# Designing an antibody against the basic loop of a halobacterial winged helix-turn-helix regulator

The target is a winged helix-turn-helix transcriptional regulator from Halobacteria, possibly a single domain of a longer protein. Proteins with this fold commonly bind DNA.

Target sequence: MPGEAEDNGLSDEELDLYGYVSSSKRRVSVVTALKDNPMTPKQVAESADIRLNHVSNVLSELSDEALVTCINPHRKRGRVYRLTEVGDRVSKKVIQNE

The chemical problem is a mixed surface. The target's loop R75, K76, R77 is strongly positive, and G78 beside it exposes backbone. Close by are the less polar P38, I71 and V80, with the polar N72 and H74. A binder has to answer the charge and also cover the greasy ground next to it.

The starting design is an antibody Fv, numbered sequentially along each chain.

Starting heavy and light chains: VH: EVKLVESGGGLVKLGGSLKLSCAASGFTMKDYGMSWVRQTPEKRLELVAAINADGSEAYYPDTVKGLFTISRDNAKNTLYLQMSRLKSEDTALYYCTRDPDGDDDLGDLAYWGQGTSVTVSS VL: DIVLTQSTSSLSASLGDRVTITCRASQDVFDLLSWYQQRPDGTVKLLIYYTPNLVSGVPSRFSGSGSGTDYSLTITNLEQEDIATYFCQQTLLLQPDTFGGGTKLEIK

The two are predicted to dock like this:
């Protein structure tokens, strides 16, 4: 049989997170911006064409769900965000289904 | 008009102790993070301690952790560096620094004093 | 830890010249790269912060540029007062060796 087996590779919790991300255009745009590189909120805003304050809110939401993380949390300005391992798996599925 | 004046440097023997002071003027110190940066005889700059505005958080590199203590007296507008068990590699010019805009980010170094010299001898 | 390399330790130039001082990071520092001037008397000033941002009061003949791992400080129309050592600093990570090794600029 063709090997389209469970190629999504997501757990039940990760499937819930997939739904969470997919339900918001802004969350989709932000994870899409972060798929290749860590970014500052300003870089995300430019890449996703979203206002900076909305990007900050979305990054906070995604961080609360452990989908993104700040690589320099000691900073208050110039913070850089990347996808977590879970965030990377979920975002690949989100982007695949767009 | 921001001014930082370091004092307390000098010649000290190996294993000795020294307390550096930094008198701040032209701003209200309690609103700003502050740091100590040293310049070695080879002219390399190193961040050796940083403290946030209310003194609740401090940073030390591993090489001086447990040996140096940064502290502040905001009422006197004065920053301190207590140094203990001094080694020859602690010989340097020690600068007091202040962050640029009171955002309380450790390690941002907008304003610098003139430095106070510490020489550790055998 | 992030290593900053200023490959040129000493540079000589003439008044009126354009000079470029480089700083290379061992990893992306996301434009969180600042430049300092240390004059011969030991006075240190912040010139440029977070790559292109000129500090108020610094002459416009100073400029910062770069991205990723490669950054530069450019001084145009070089003046006598520009005799100094120039240091880059990354502020992405808090670490003791947050500075480059410095580039000493002399006027010939």

In its modelled complex, heavy-chain D103, D104, D105 and D108 form salt bridges with the basic loop. The light chain covers the rest: F30 packs on P38 and V80, L32 on G78, L92 on N72 and V80, and L94 on H74, while Y50 hydrogen-bonds to R75. Every structure and every verdict on binding below is computed from predicted models; nothing has been measured.

## 1. Light-chain F30->K and L93->V

Both mutations are in the light chain. F30, in CDR-L1, packs its aromatic ring on the target's P38 and V80. L93, in CDR-L3, only grazes I71 and H74.

This variant is predicted to diminish binding severely, so the starting design stays in place. The model finds no dependable placement for either new residue. A likely reason is that K30 puts a positive charge where a greasy ring had been, on a target already rich in positive charge.

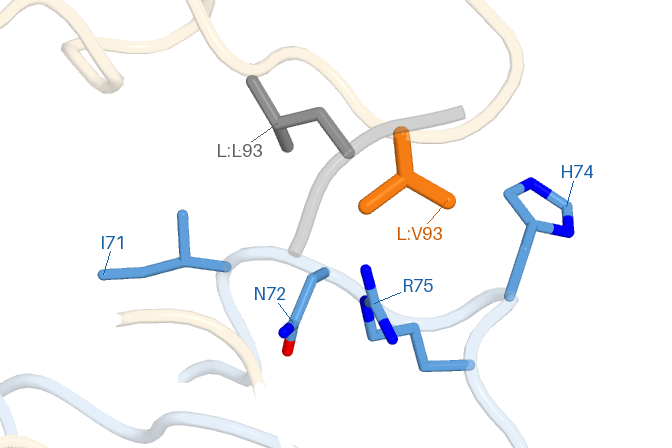
Light-chain L93->V near the target's I71, N72, H74 and R75, with the old side chain in gray, the new one in orange and target residues in blue. Throughout, dashed lines are the polar contacts of just the one model drawn; the text goes by what most predictions agree on, which may be fewer bonds.

## 2. Heavy-chain D105->Q, light-chain F30->I and L92->P

Heavy-chain D105, in CDR-H3, forms a salt bridge with R75, packs on R75 and K76, and hydrogen-bonds to the backbone of K76 and R77. Light-chain F30 covers P38 and V80. Light-chain L92 packs on N72 and V80, and its backbone hydrogen-bonds to N72.

Together the three mutations are predicted to diminish binding severely, and none is kept. No trustworthy interface remains to inspect. Q105 is close to aspartate in polarity but has no charge, so losing the attraction to R75 probably contributes. The other two changes may matter as much.

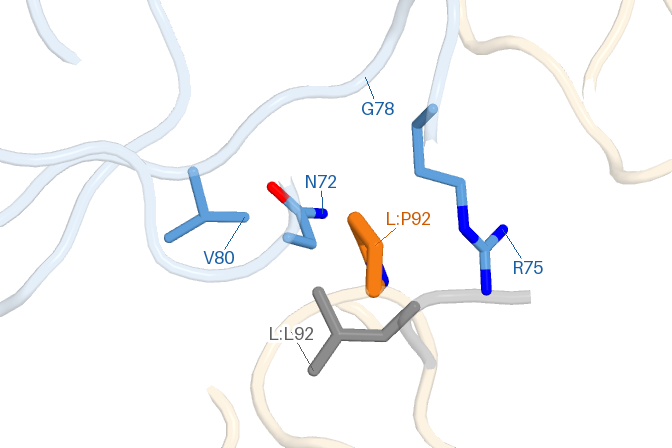
Light-chain L92->P, with the target's N72, R75, G78 and V80.

## 3. Heavy-chain D103->Q and light-chain L93->F

Heavy-chain D103, in CDR-H3, packs on R77 and forms a salt bridge with it. Light-chain L93 still makes only slight contact with I71 and H74.

The pair is predicted to boost binding, a plain gain, and both mutations carry forward. Q103 still packs on R77 but gives up the salt bridge. F93 now packs on I71 and N72, and the backbone of heavy-chain L106 gains a hydrogen bond to R75. The larger aromatic side chain at 93 probably helps by covering more of I71, though the two mutations are not separated here.

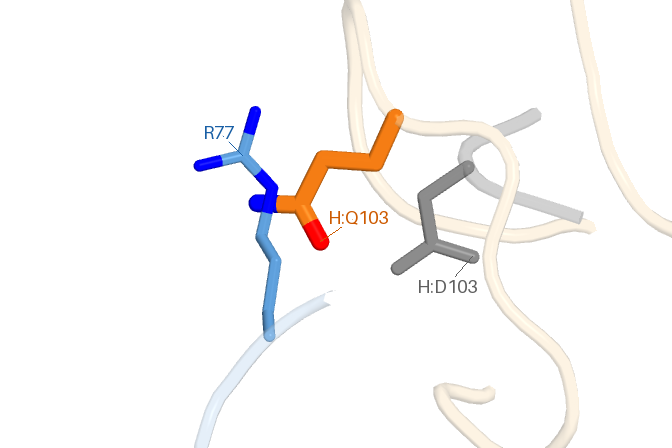
Heavy-chain D103->Q beside the target's R77.

## 4. Light-chain D31->N and L92->Q

D31, in CDR-L1, lightly touches the target's Q43. L92 packs on N72 and V80 and supplies a backbone hydrogen bond to N72.

Binding is predicted to fall sharply, and the best design so far is unchanged. The model no longer places either residue with confidence. Swapping a greasy side chain for a polar one against V80 is a plausible cause, since D31 had little contact to lose.

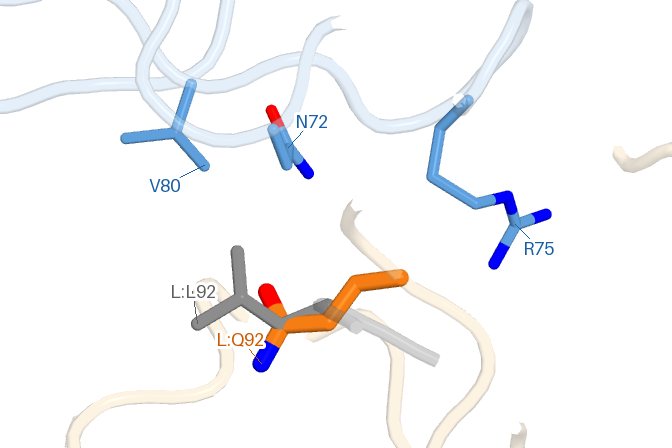
Light-chain L92->Q laid onto the earlier design's pose, with the target's N72, R75 and V80.

## 5. Heavy-chain D105->G and light-chain D31->R

D105 is the heavy chain's most connected residue, bound to R75 by charge and to its neighbors by packing and hydrogen bonds. D31 makes its light contact with Q43.

This variant, too, is predicted to diminish binding severely, and neither mutation is kept. The interface cannot be read reliably. Glycine has no side chain with which to pack or pair with R75, which probably accounts for much of the loss, although D31->R came with it.

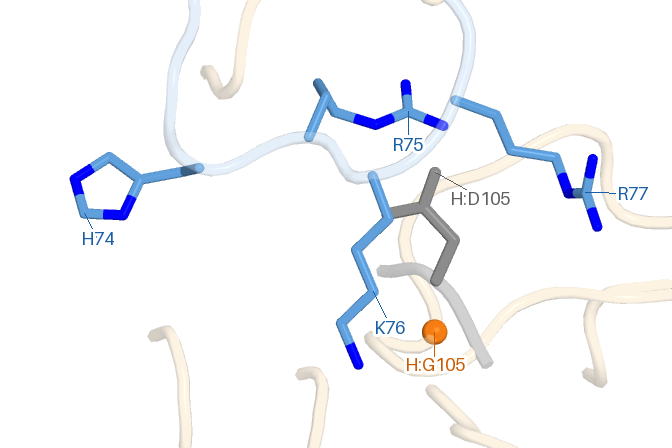
Heavy-chain D105->G laid onto the earlier design's pose, with the target's H74, R75, K76 and R77.

## 6. Heavy-chain Q103->K and D108->Y, light-chain D31->R

Q103, inherited from variant 3, packs on R77. Heavy-chain D108, also in CDR-H3, forms a salt bridge with R75. Light-chain D31 brushes Q43.

Here again the prediction is a severe loss of binding, and the best design so far stands. No confident contacts survive. K103 adds positive charge and Y108 removes negative charge, so the heavy-chain loop probably suits an arginine-rich surface less well. The separate effects are unknown.

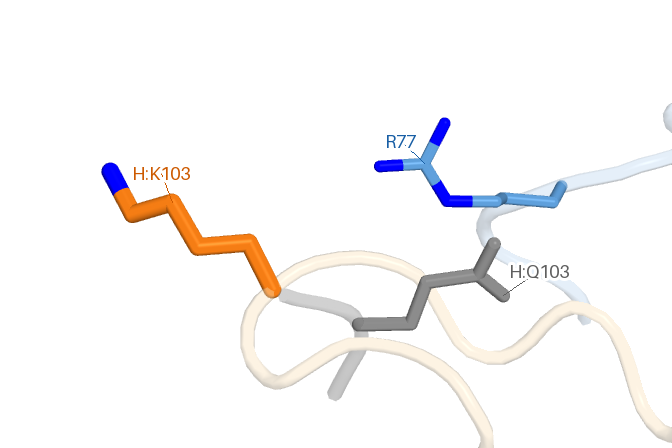
Heavy-chain Q103->K laid onto the earlier design's pose, beside the target's R77.

## 7. Heavy-chain Q103->D and light-chain D31->K

The first mutation restores the starting residue at 103, where Q103 packs on R77. The second reverses the charge at D31, next to Q43.

Binding is predicted to stay about where it was, so neither mutation is adopted. D103 regains its salt bridge with R77, while K31 touches Q43 as lightly as D31 did. Elsewhere, the backbone of heavy-chain D104 loses its hydrogen bond to K76. That loss may offset the restored salt bridge, but the contacts do not settle it.

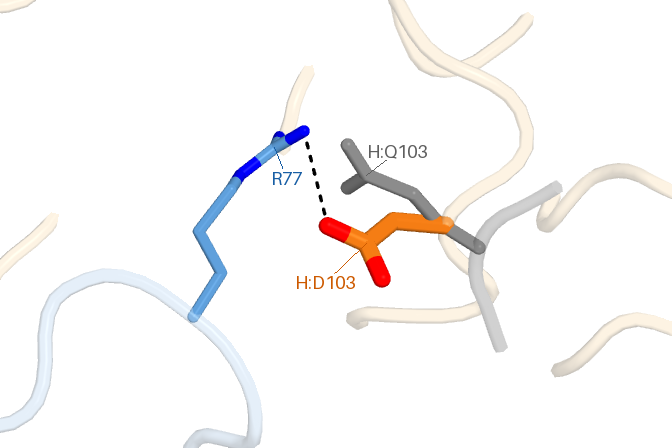
Heavy-chain Q103->D beside the target's R77.

## 8. Light-chain L32->E and L92->Q

L32, in CDR-L1, packs on G78. L92 packs on N72 and V80, with its backbone hydrogen-bonded to N72.

The double mutant is predicted to diminish binding severely and is set aside. Neither new residue has a believable position. As in variant 4, glutamine at 92 probably makes a poorer partner for V80 than leucine does; how much E32 adds cannot be told.

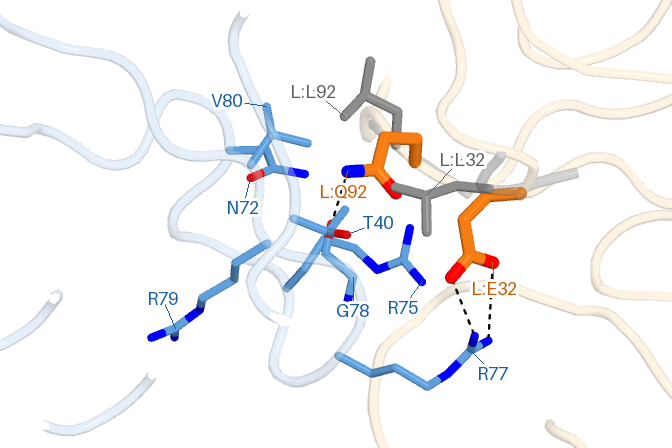
Light-chain L92->Q and L32->E, with the target's T40, N72, R75, R77, G78, R79 and V80.

## 9. Light-chain L32->F and Y50->E

L32 packs on G78. Y50, in CDR-L2, now makes only slight contact with R75 and R77.

This variant is predicted to diminish binding, though less drastically than the last, and it is not kept. Its new contacts look attractive: F32 packs on R75 and G78, and E50 forms a salt bridge with R75. But heavy-chain D104 loses both its salt bridge and its backbone hydrogen bond to K76, and the backbone of L106 lets go of R75. The new light-chain charge pair probably does not repay those heavy-chain losses.

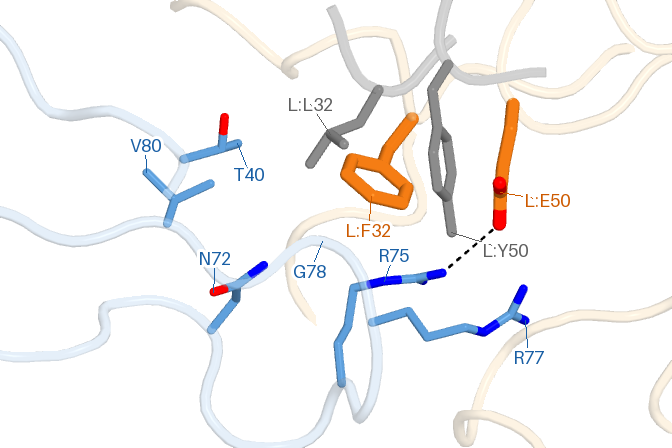
Light-chain L32->F and Y50->E, with the target's T40, N72, R75, R77, G78 and V80.

## 10. Heavy-chain Q103->Y, light-chain F30->V and F93->H

Q103 packs on R77. Light-chain F30 packs on P38 and V80, and F93 on I71 and N72.

With all three changed, binding is predicted to fall sharply, and the best design so far is retained. The model offers no confident interface. V30 is greasy but much smaller than phenylalanine, so it probably covers P38 and V80 less fully. The other two mutations could share the blame.

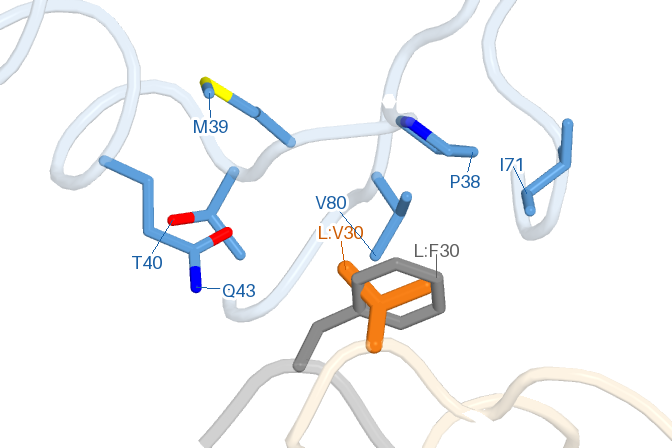
Light-chain F30->V, with the target's P38, M39, T40, Q43, I71 and V80.

## 11. Light-chain D31->E and F93->Q

D31 lightly touches Q43, and the mutation keeps its charge. F93 packs on I71 and N72.

The pair is predicted to diminish binding, and neither mutation is carried forward. E31 still only brushes Q43. Q93 holds no steady contact with the target, and the neighboring L92 loses its backbone hydrogen bond to N72. The lost aromatic packing on I71 is the likeliest reason.

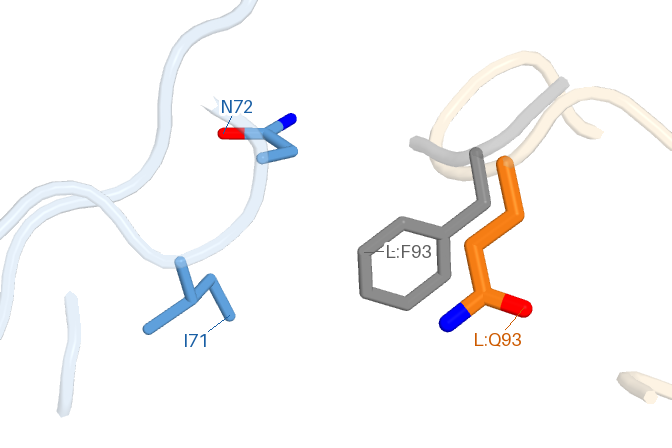
Light-chain F93->Q, with the target's I71 and N72.

## 12. Heavy-chain G102->R and D108->Y, light-chain F30->Y

G102, in CDR-H3, has no steady contact with the target. D108 holds its salt bridge with R75, and light-chain F30 packs on P38 and V80.

This combination is predicted to diminish binding severely, and nothing from it is kept. Again the placement is too uncertain to interpret. Losing the negative charge of D108 opposite R75 is a reasonable suspect, but the contacts cannot apportion the effect.

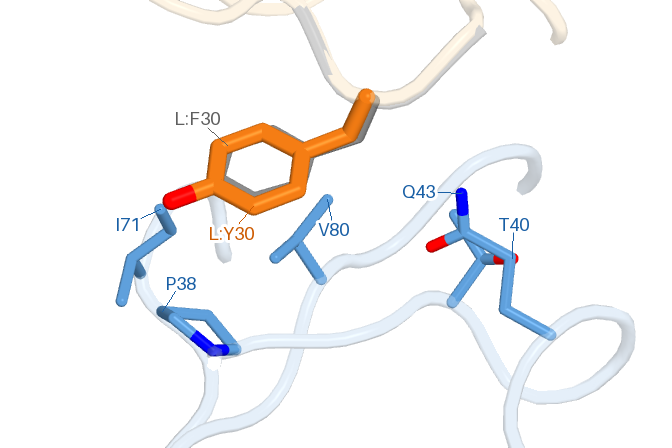
Light-chain F30->Y laid onto the earlier design's pose, with the target's P38, T40, Q43, I71 and V80.

## 13. Light-chain Y50->W, T91->W and F93->N

Y50 lightly touches R75 and R77. T91, in CDR-L3, makes a backbone hydrogen bond to R75. F93 packs on I71 and N72.

The triple mutant is predicted to diminish binding, so the best design so far remains. The whole pose shifts. W50 packs on R77 and G78, the backbone of W91 bonds to H74 instead of R75, heavy-chain D105 gains a salt bridge with R77, and L92 packs on I71. N93, however, barely reaches I71. Its small polar side chain probably replaces the phenylalanine poorly, though the shift clouds any single explanation.

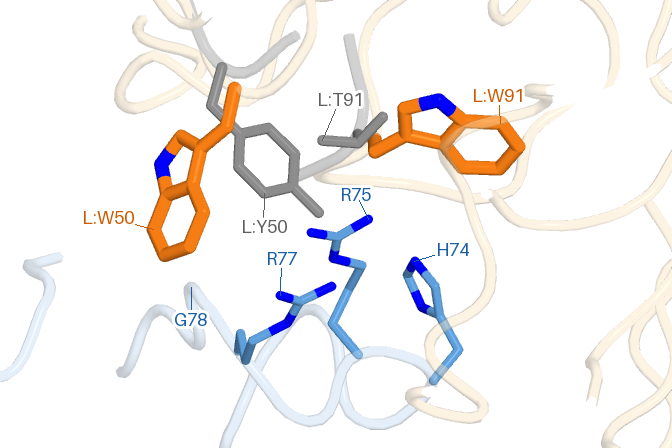
Light-chain Y50->W and T91->W, with the old binder laid onto the new pose and the target's H74, R75, R77 and G78 drawn.

## 14. Heavy-chain A58->T and D99->A, light-chain L32->N

A58, in CDR-H2, and D99, in CDR-H3, have no steady contact with the target. Light-chain L32 packs on G78.

This variant is predicted to boost binding by a wide margin, and all three mutations carry forward. T58 and A99 remain without steady contacts. N32 still packs on G78 and adds a side-chain hydrogen bond to its backbone; Y49 now packs on R77, and Y50 on G78. Some heavy-chain hydrogen bonds disappear: those from the backbones of D104 and L106, and the one from D105 to the backbone of R77. The small, polar, uncharged N32 probably suits G78 well, but the heavy-chain mutations may also contribute.

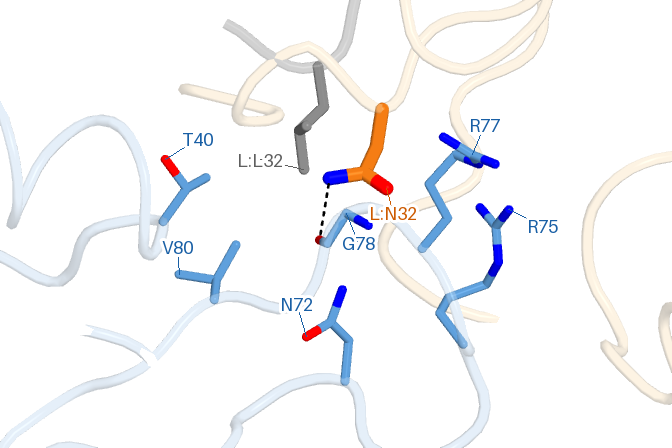
Light-chain L32->N, with the target's T40, N72, R75, R77, G78 and V80.

## 15. Light-chain F93->I and L94->D

F93 packs on I71 and N72. L94, its neighbor in CDR-L3, packs on H74.

The pair is predicted to diminish binding, and neither mutation is adopted. I93 only grazes I71, D94 only grazes H74, and L92 no longer packs on N72. Isoleucine is greasy but lacks the aromatic ring, which probably weakens the packing here; the part played by D94 is not isolated.

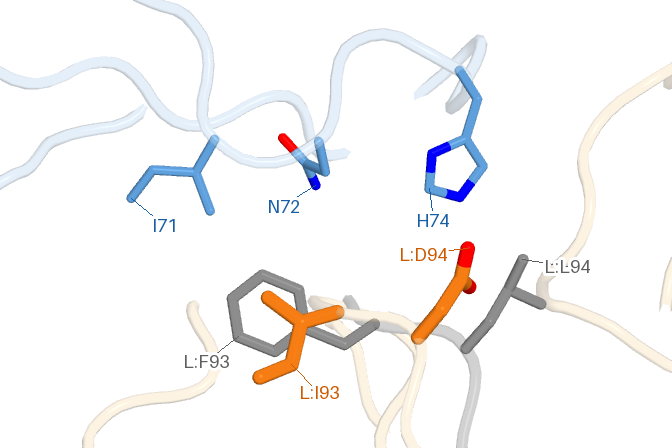
Light-chain F93->I and L94->D, with the target's I71, N72 and H74.

## The final design

The overall best is variant 14. Relative to the start it carries Q103, T58 and A99 in the heavy chain, and F93 and N32 in the light chain. It is predicted to bind far better than the starting design, with moderate confidence in the modelled interface.

Final heavy and light chains: VH: EVKLVESGGGLVKLGGSLKLSCAASGFTMKDYGMSWVRQTPEKRLELVAAINADGSETYYPDTVKGLFTISRDNAKNTLYLQMSRLKSEDTALYYCTRAPDGQDDLGDLAYWGQGTSVTVSS VL: DIVLTQSTSSLSASLGDRVTITCRASQDVFDNLSWYQQRPDGTVKLLIYYTPNLVSGVPSRFSGSGSGTDYSLTITNLEQEDIATYFCQQTLFLQPDTFGGGTKLEIK

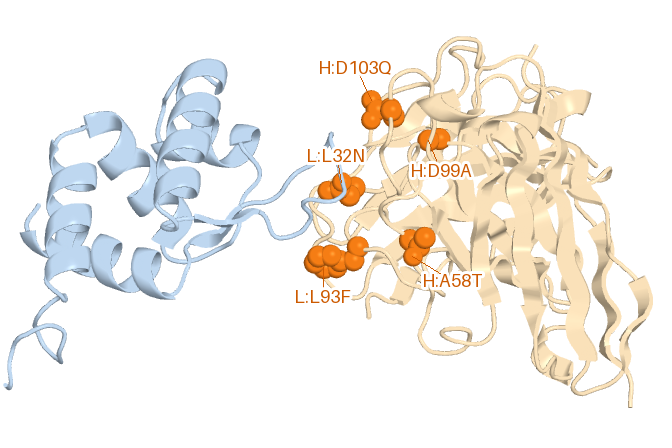
The whole final complex, with the target in pale blue, the binder in pale orange and the side chains that differ from the start as orange spheres.

## What this target wants from a binder

The predictions favor negative charge in CDR-H3 facing the basic loop. D105 and D108 both pair with R75 in the final model, and every variant that replaces either is predicted to lose badly, though always alongside other mutations. Position 103 is more forgiving: aspartate and glutamine come out about equal when D31->K accompanies the swap. Lysine and tyrosine there appear only in poor combinations.

On the light chain, the predictions favor phenylalanine at 30 against P38 and V80, and leucine at 92 beside N72. No replacement tried at either position does well, but none is tested alone. Phenylalanine at 93 is the best supported choice against I71 and N72, since histidine, glutamine, asparagine and isoleucine all appear in weaker variants. Leucine at 94 suits H74 in the model, with only one shared test behind it.

Near G78, a small polar side chain looks best: N32 belongs to the strongest variant, while glutamate and phenylalanine at 32 appear in weaker ones. Tyrosine at 50 is also worth keeping, as neither glutamate nor tryptophan there comes with a gain. At 31, where contact is slight, charge seems to matter less.

What to avoid, on these predictions, is giving up the acids that face R75, trading the greasy light-chain contacts for polar ones, or judging a mutation by one new salt bridge while contacts elsewhere are lost. The most useful next step is to test the mutations of variant 14 one at a time.